A phenylalanine, the only aromatic residue in a largely charged and helical site, lay beneath the binder on this target, a putative pterin-4-alpha-carbinolamine dehydratase from the Terrabacteria group. All structures here were computed, and each outcome came from comparing predicted interfaces, not from measurement.

Target sequence: MAHGNVSRCEESSLHDVCCGRLSALTDRELSERLTALPGWELVDGKLRHTFGFGSFDQSMKFVAKIAAIADKFNHHPDICVHNKRSVRLTCWTRQMHCLTRVDFDLAEAFSAVHDEQCSQQVAR

Starting minibinder, 63 residues: QEIEVLEFRKEGDNYYVKFKVDGEEREARISETLFKALVNMLKYEDEVYDEAIKFLIRLFVLN

That phenylalanine, the target's F73, met binder residues M41, Y49 and A52. The binder's first helix ran along the target's acidic D105, E108, D115 and E116, while its second helix reached from the target's R21 across F73 and I69 to Q120. Each step edited the incumbent, the best design up to that point.

The first step, E47M in the binder's second helix, left computed binding about where it was. Neither glutamate nor methionine kept in contact with the target, and the starting design remained the incumbent.

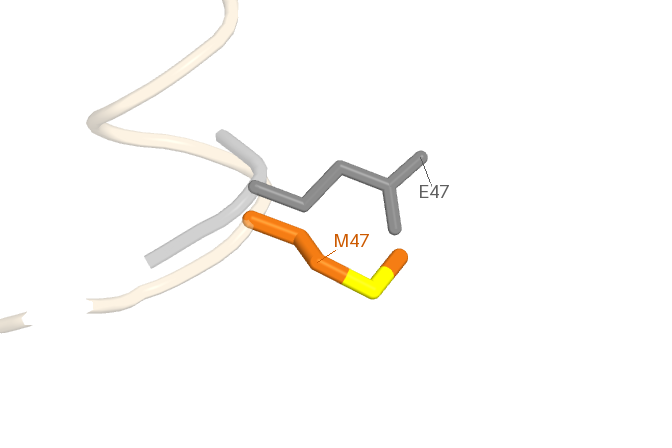
E47M, with no target residue near enough to draw; close-ups show the old side chain in gray, the new one in orange and target residues in blue. Dashes in these pictures mark polar contacts in a single prediction; the text follows the consensus of the predictions, so the two can differ.

D46P, in the loop between the binder's helices, brought a predicted loss and was dropped. The aspartate had formed a salt bridge with the target's R21, and the variant could not be placed reliably. Proline removes the charge and restricts the backbone, so either effect may have mattered.

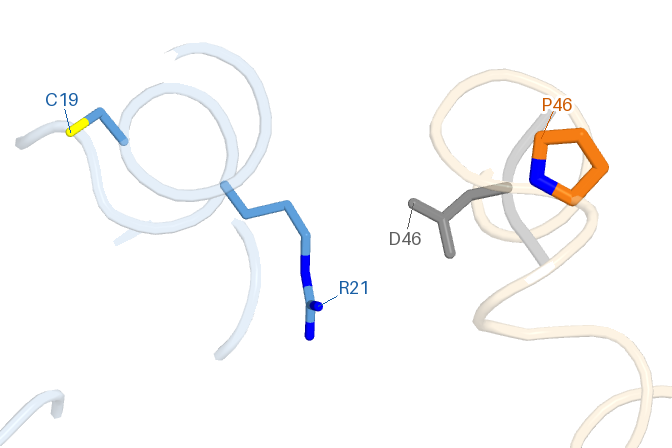
D46P beside the target's C19 and R21.

Q1G, R29K and M41L together made no appreciable predicted difference and were not kept. Binder positions 1 and 29, at the chain's start and in the third strand, had no lasting contacts before or after. Leucine 41 rested on the target's F73 as methionine had, while the target's D105 exchanged a hydrogen bond with binder Y44 for one with N40.

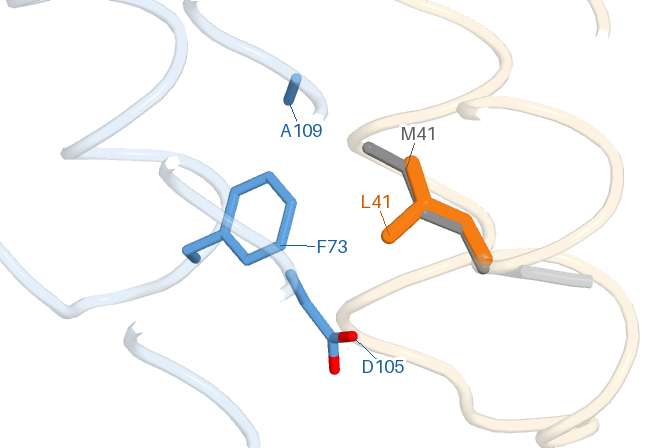
M41L with the target's F73, D105 and A109.

With N63H, at the binder's far end, computed binding held level and the incumbent stood. Asparagine had only grazed the target's Q120, and histidine found no regular partner.

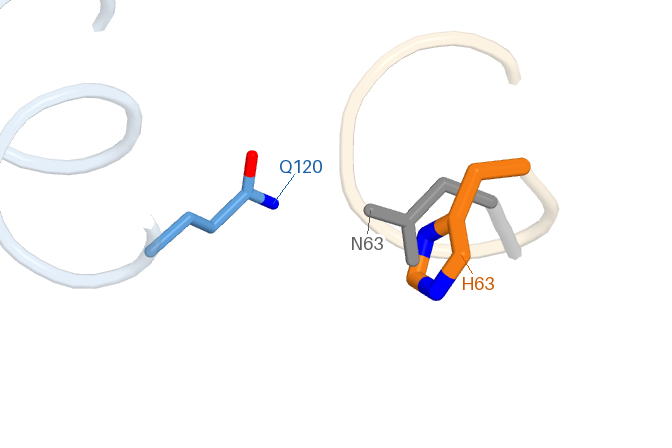
N63H near the target's Q120.

S31T, in the loop leading into the first helix, produced a large predicted gain and was carried forward. Threonine preserved serine's hydrogen bonding to the target's E116, including through the backbone, and also pressed against that residue. Its extra methyl group probably improved the fit while leaving the hydroxyl available. Elsewhere, binder M41 lost touch with the target's F73.

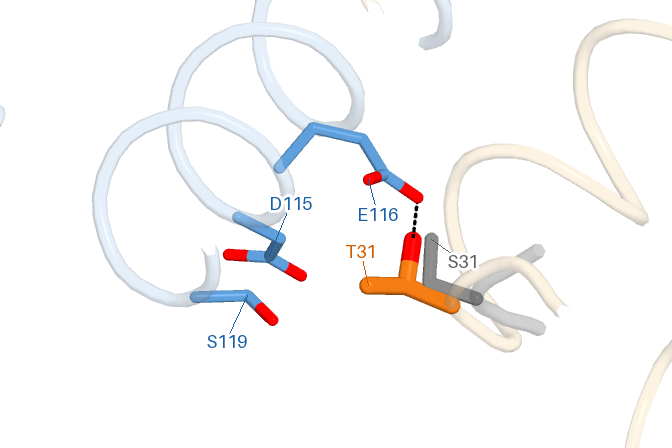
S31T with the target's D115, E116 and S119.

Y49H, in the second helix, sent computed binding sharply down. Tyrosine had lain against the target's R21, F73 and D105 and hydrogen-bonded to D105; with histidine, the binder's placement became uncertain. The shorter side chain presumably could not both cover F73 and reach the aspartate, and the tyrosine stayed.

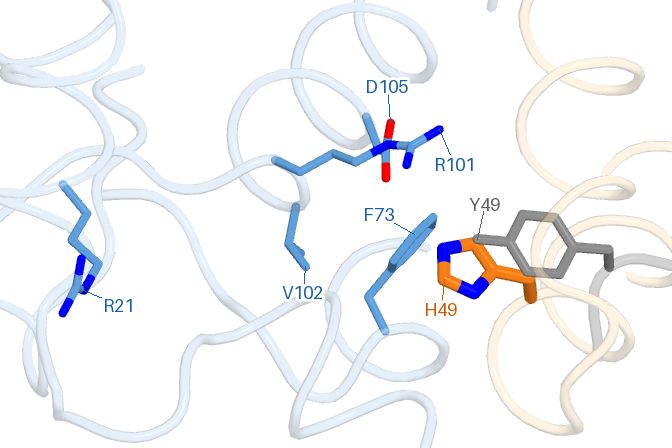
Y49H among the target's R21, F73, R101, V102 and D105.

The next step combined V48P, A52I and F60M, all in the second helix, for a predicted draw that left the incumbent in place. Proline gave up valine's contacts with the target's R21 and F73, while isoleucine still touched F73. At binder position 60, methionine kept the target's V113 and E116 and added A112, but lost K65 and the backbone hydrogen bond to Q120. Binder D46 gained a salt bridge to the target's R101, and binder L59 reached the target's I69, so these changes may have offset one another.

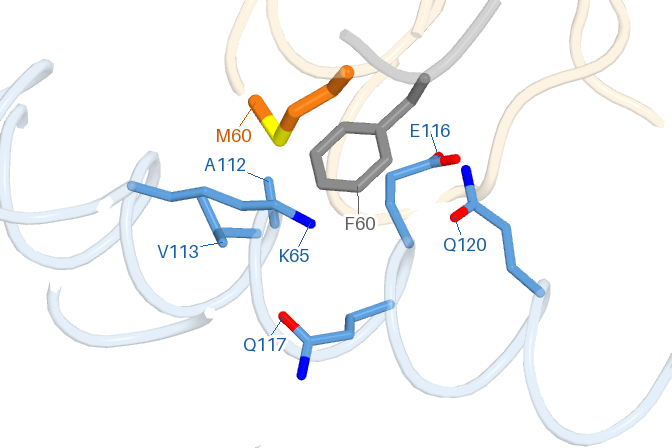
F60M with the target's K65, A112, V113, E116 and Q120.

T33K, in the binder's first helix, caused a large predicted loss and was discarded. Threonine had nestled against the target's S111, A112 and D115, with a hydrogen bond to D115. Lysine still touched A112 and D115 but lost that bond and formed no salt bridge. A short, well-placed hydroxyl apparently suited this spot better than a long, flexible chain, even one of complementary charge.

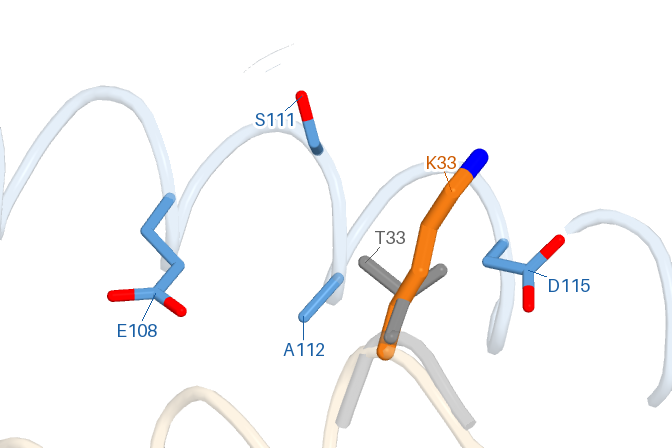
T33K facing the target's E108, S111, A112 and D115.

After K20L, in the binder's second strand, computed binding was essentially unchanged. Neither side chain engaged the target, and the lysine was retained.

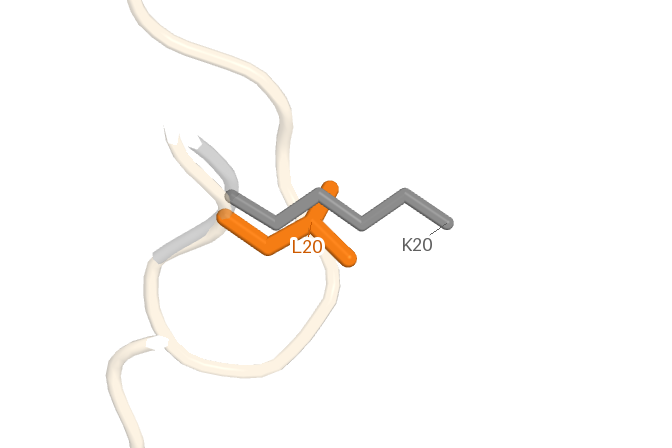
K20L, with no target residue close enough to be shown.

V61F, in the second helix, gave a predicted gain and joined the incumbent. Valine had made no lasting contact, whereas phenylalanine brushed the target's E116 and Q120, and its binder neighbor F60 now settled against Q120. Since the new ring touched so lightly, part of the benefit may have come from positioning F60.

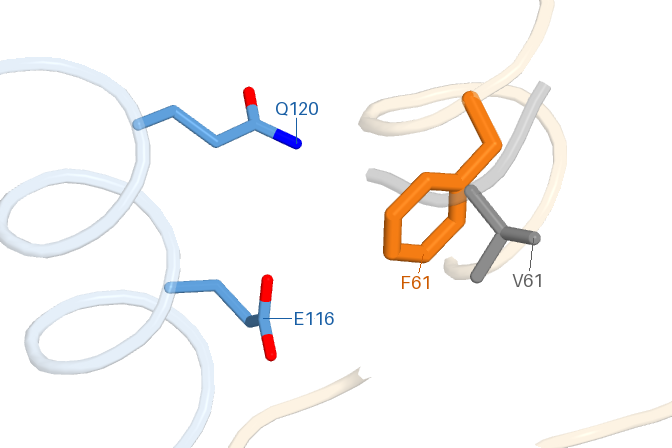
V61F near the target's E116 and Q120.

When A37I, M41L and D46I were made together, computed binding fell steeply, and none was kept. In the incumbent, first-helix residues A37 and M41 had touched the target's E108 and A109 respectively, and loop residue D46 had paired with the target's R21. The variant had no dependable placement. Crowding at binder position 37 and removal of the salt bridge were plausible causes, but this step could not separate the edits.

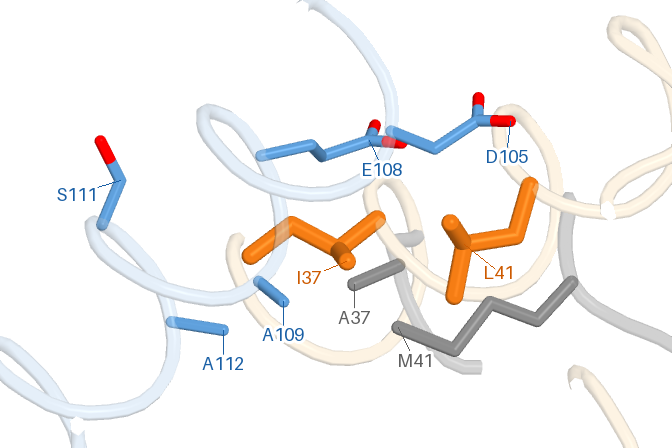
A37I and M41L, laid onto the earlier design's pose, with the target's D105, E108, A109 and A112.

F60W, in the second helix, led to a large predicted loss and was set aside. Tryptophan touched the same target residues as phenylalanine (K65, V113, E116, Q117 and Q120), but the backbone hydrogen bond to Q120 disappeared. The variant containing F60M had also lost that bond, at no overall cost, so the contacts did not fully explain the result. The bulkier ring may have fitted poorly.

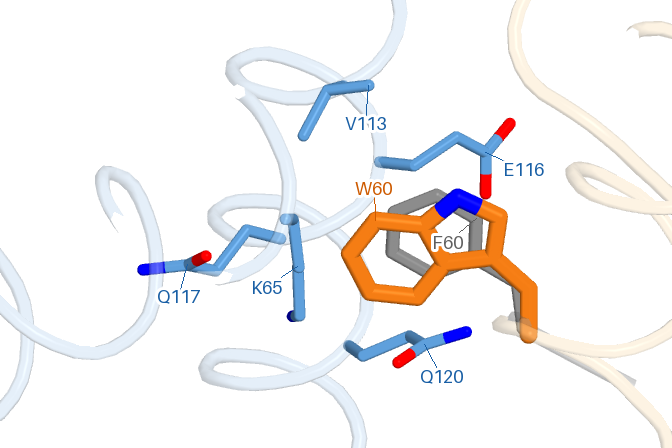
F60W among the target's K65, V113, E116, Q117 and Q120.

E47M, tried on the newer incumbent, again yielded neither a predicted gain nor a loss. The position still made no sustained contact with either side chain, and the incumbent was unchanged.

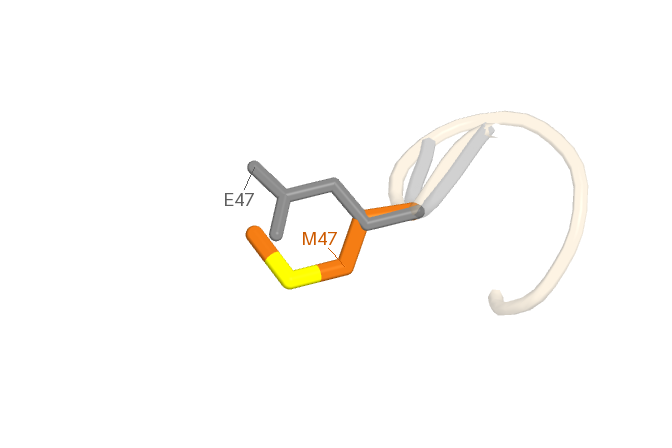
E47M, with no target residue within drawing distance.

With N40R, M41Y and E47M in one step, computed binding went up, and all three were carried forward. In the first helix, arginine replaced asparagine's hydrogen bond to the target's E108 with a salt bridge and close packing, although it also lay against the target's like-charged R33. Tyrosine traded methionine's contact with the target's A109 for F73 and D105, hydrogen-bonding to the D105 backbone. E47M added no contact and had been neutral alone, so the gain probably came from one or both of the other edits.

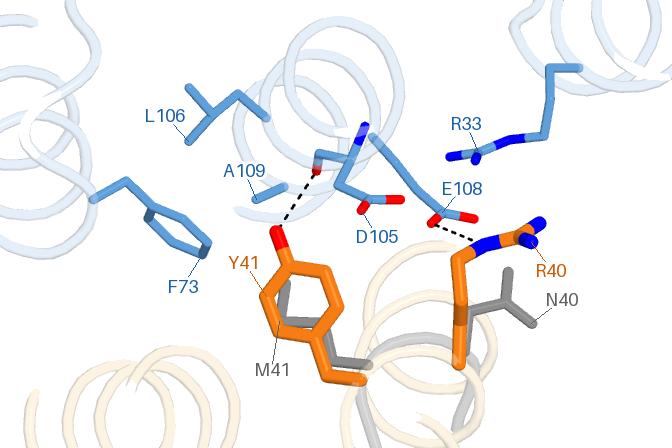
M41Y and N40R with the target's R33, F73, D105, E108 and A109.

R40E drove computed binding far down, and the arginine stayed. The salt bridge with the target's E108 and the contact with its R33 vanished, leaving glutamate just skimming E108. Asparagine and arginine can both donate hydrogen bonds to a carboxylate, whereas glutamate would be expected to repel it. The target's nearby R33 seemingly offered no compensation.

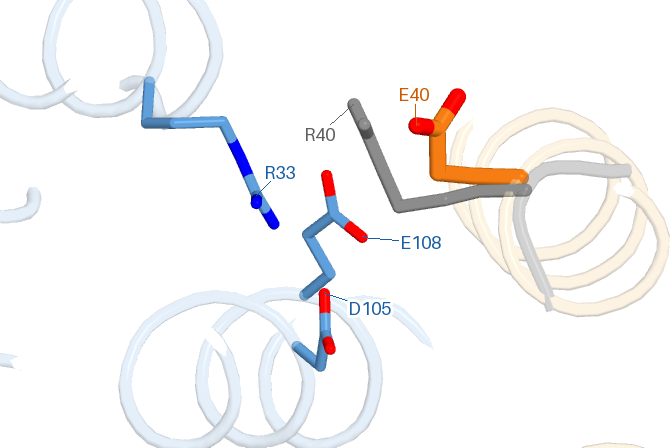
R40E with the target's R33, D105 and E108.

A37Y, in the first helix, resulted in a large predicted loss and was rejected. Alanine had sat against the target's E108, and tyrosine touched A109 as well. Binder Y41 left the target's F73 and the D105 backbone, hydrogen-bonding instead to the target's R33, D105 and E108 side chains, and binder R40 no longer leaned on the target's R33. The big ring appeared to displace its neighbors, at a cost that new hydrogen bonds did not repay.

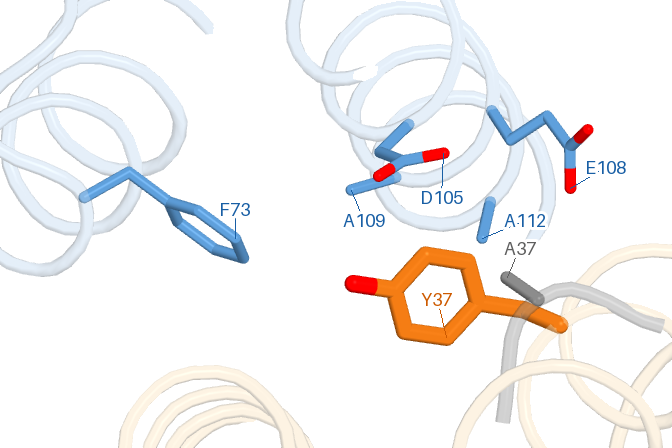
A37Y with the target's F73, D105, E108, A109 and A112.

The best design overall carried S31T, N40R, M41Y, E47M and V61F. It showed a large predicted gain over the start, with a confidently modelled interface.

Final sequence: QEIEVLEFRKEGDNYYVKFKVDGEEREARITETLFKALVRYLKYEDMVYDEAIKFLIRLFFLN

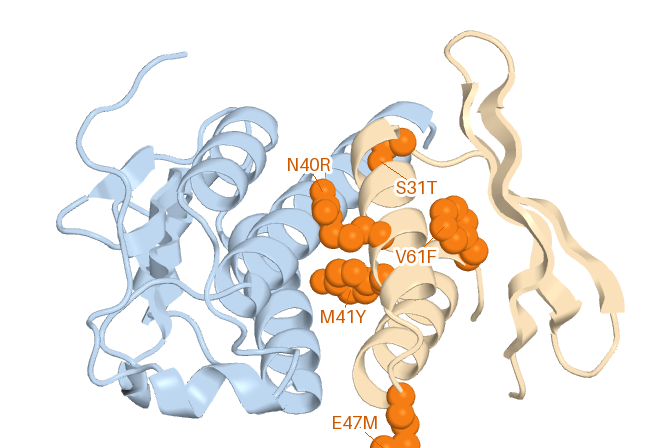
The whole final complex, with the target in pale blue, the binder in pale orange and side chains that differ from the start as orange spheres.

The predictions favored a binder that met the target's acidic helix with well-placed hydrogen-bond donors: threonine at 31 for E116, threonine at 33 for D115, arginine at 40 for E108, and tyrosines at 41, 44 and 49 for D105, although R40 and Y41 arrived together. Around the target's F73 they favored aromatic and small nonpolar side chains, supplied by binder Y41, V48, Y49 and A52, with an aspartate at 46 to pair with the target's R21. Near the target's Q120, they favored phenylalanines at binder positions 60 and 61. Binder L34, F55 and L59 provided further nonpolar contact but, like Y44, went untested.

The edits to avoid, by these predictions, were extra bulk at binder positions 37 and 60, a negative charge at 40, lysine at 33, histidine at 49 and proline at 46. Edits at positions that stayed clear of the target offered little either way.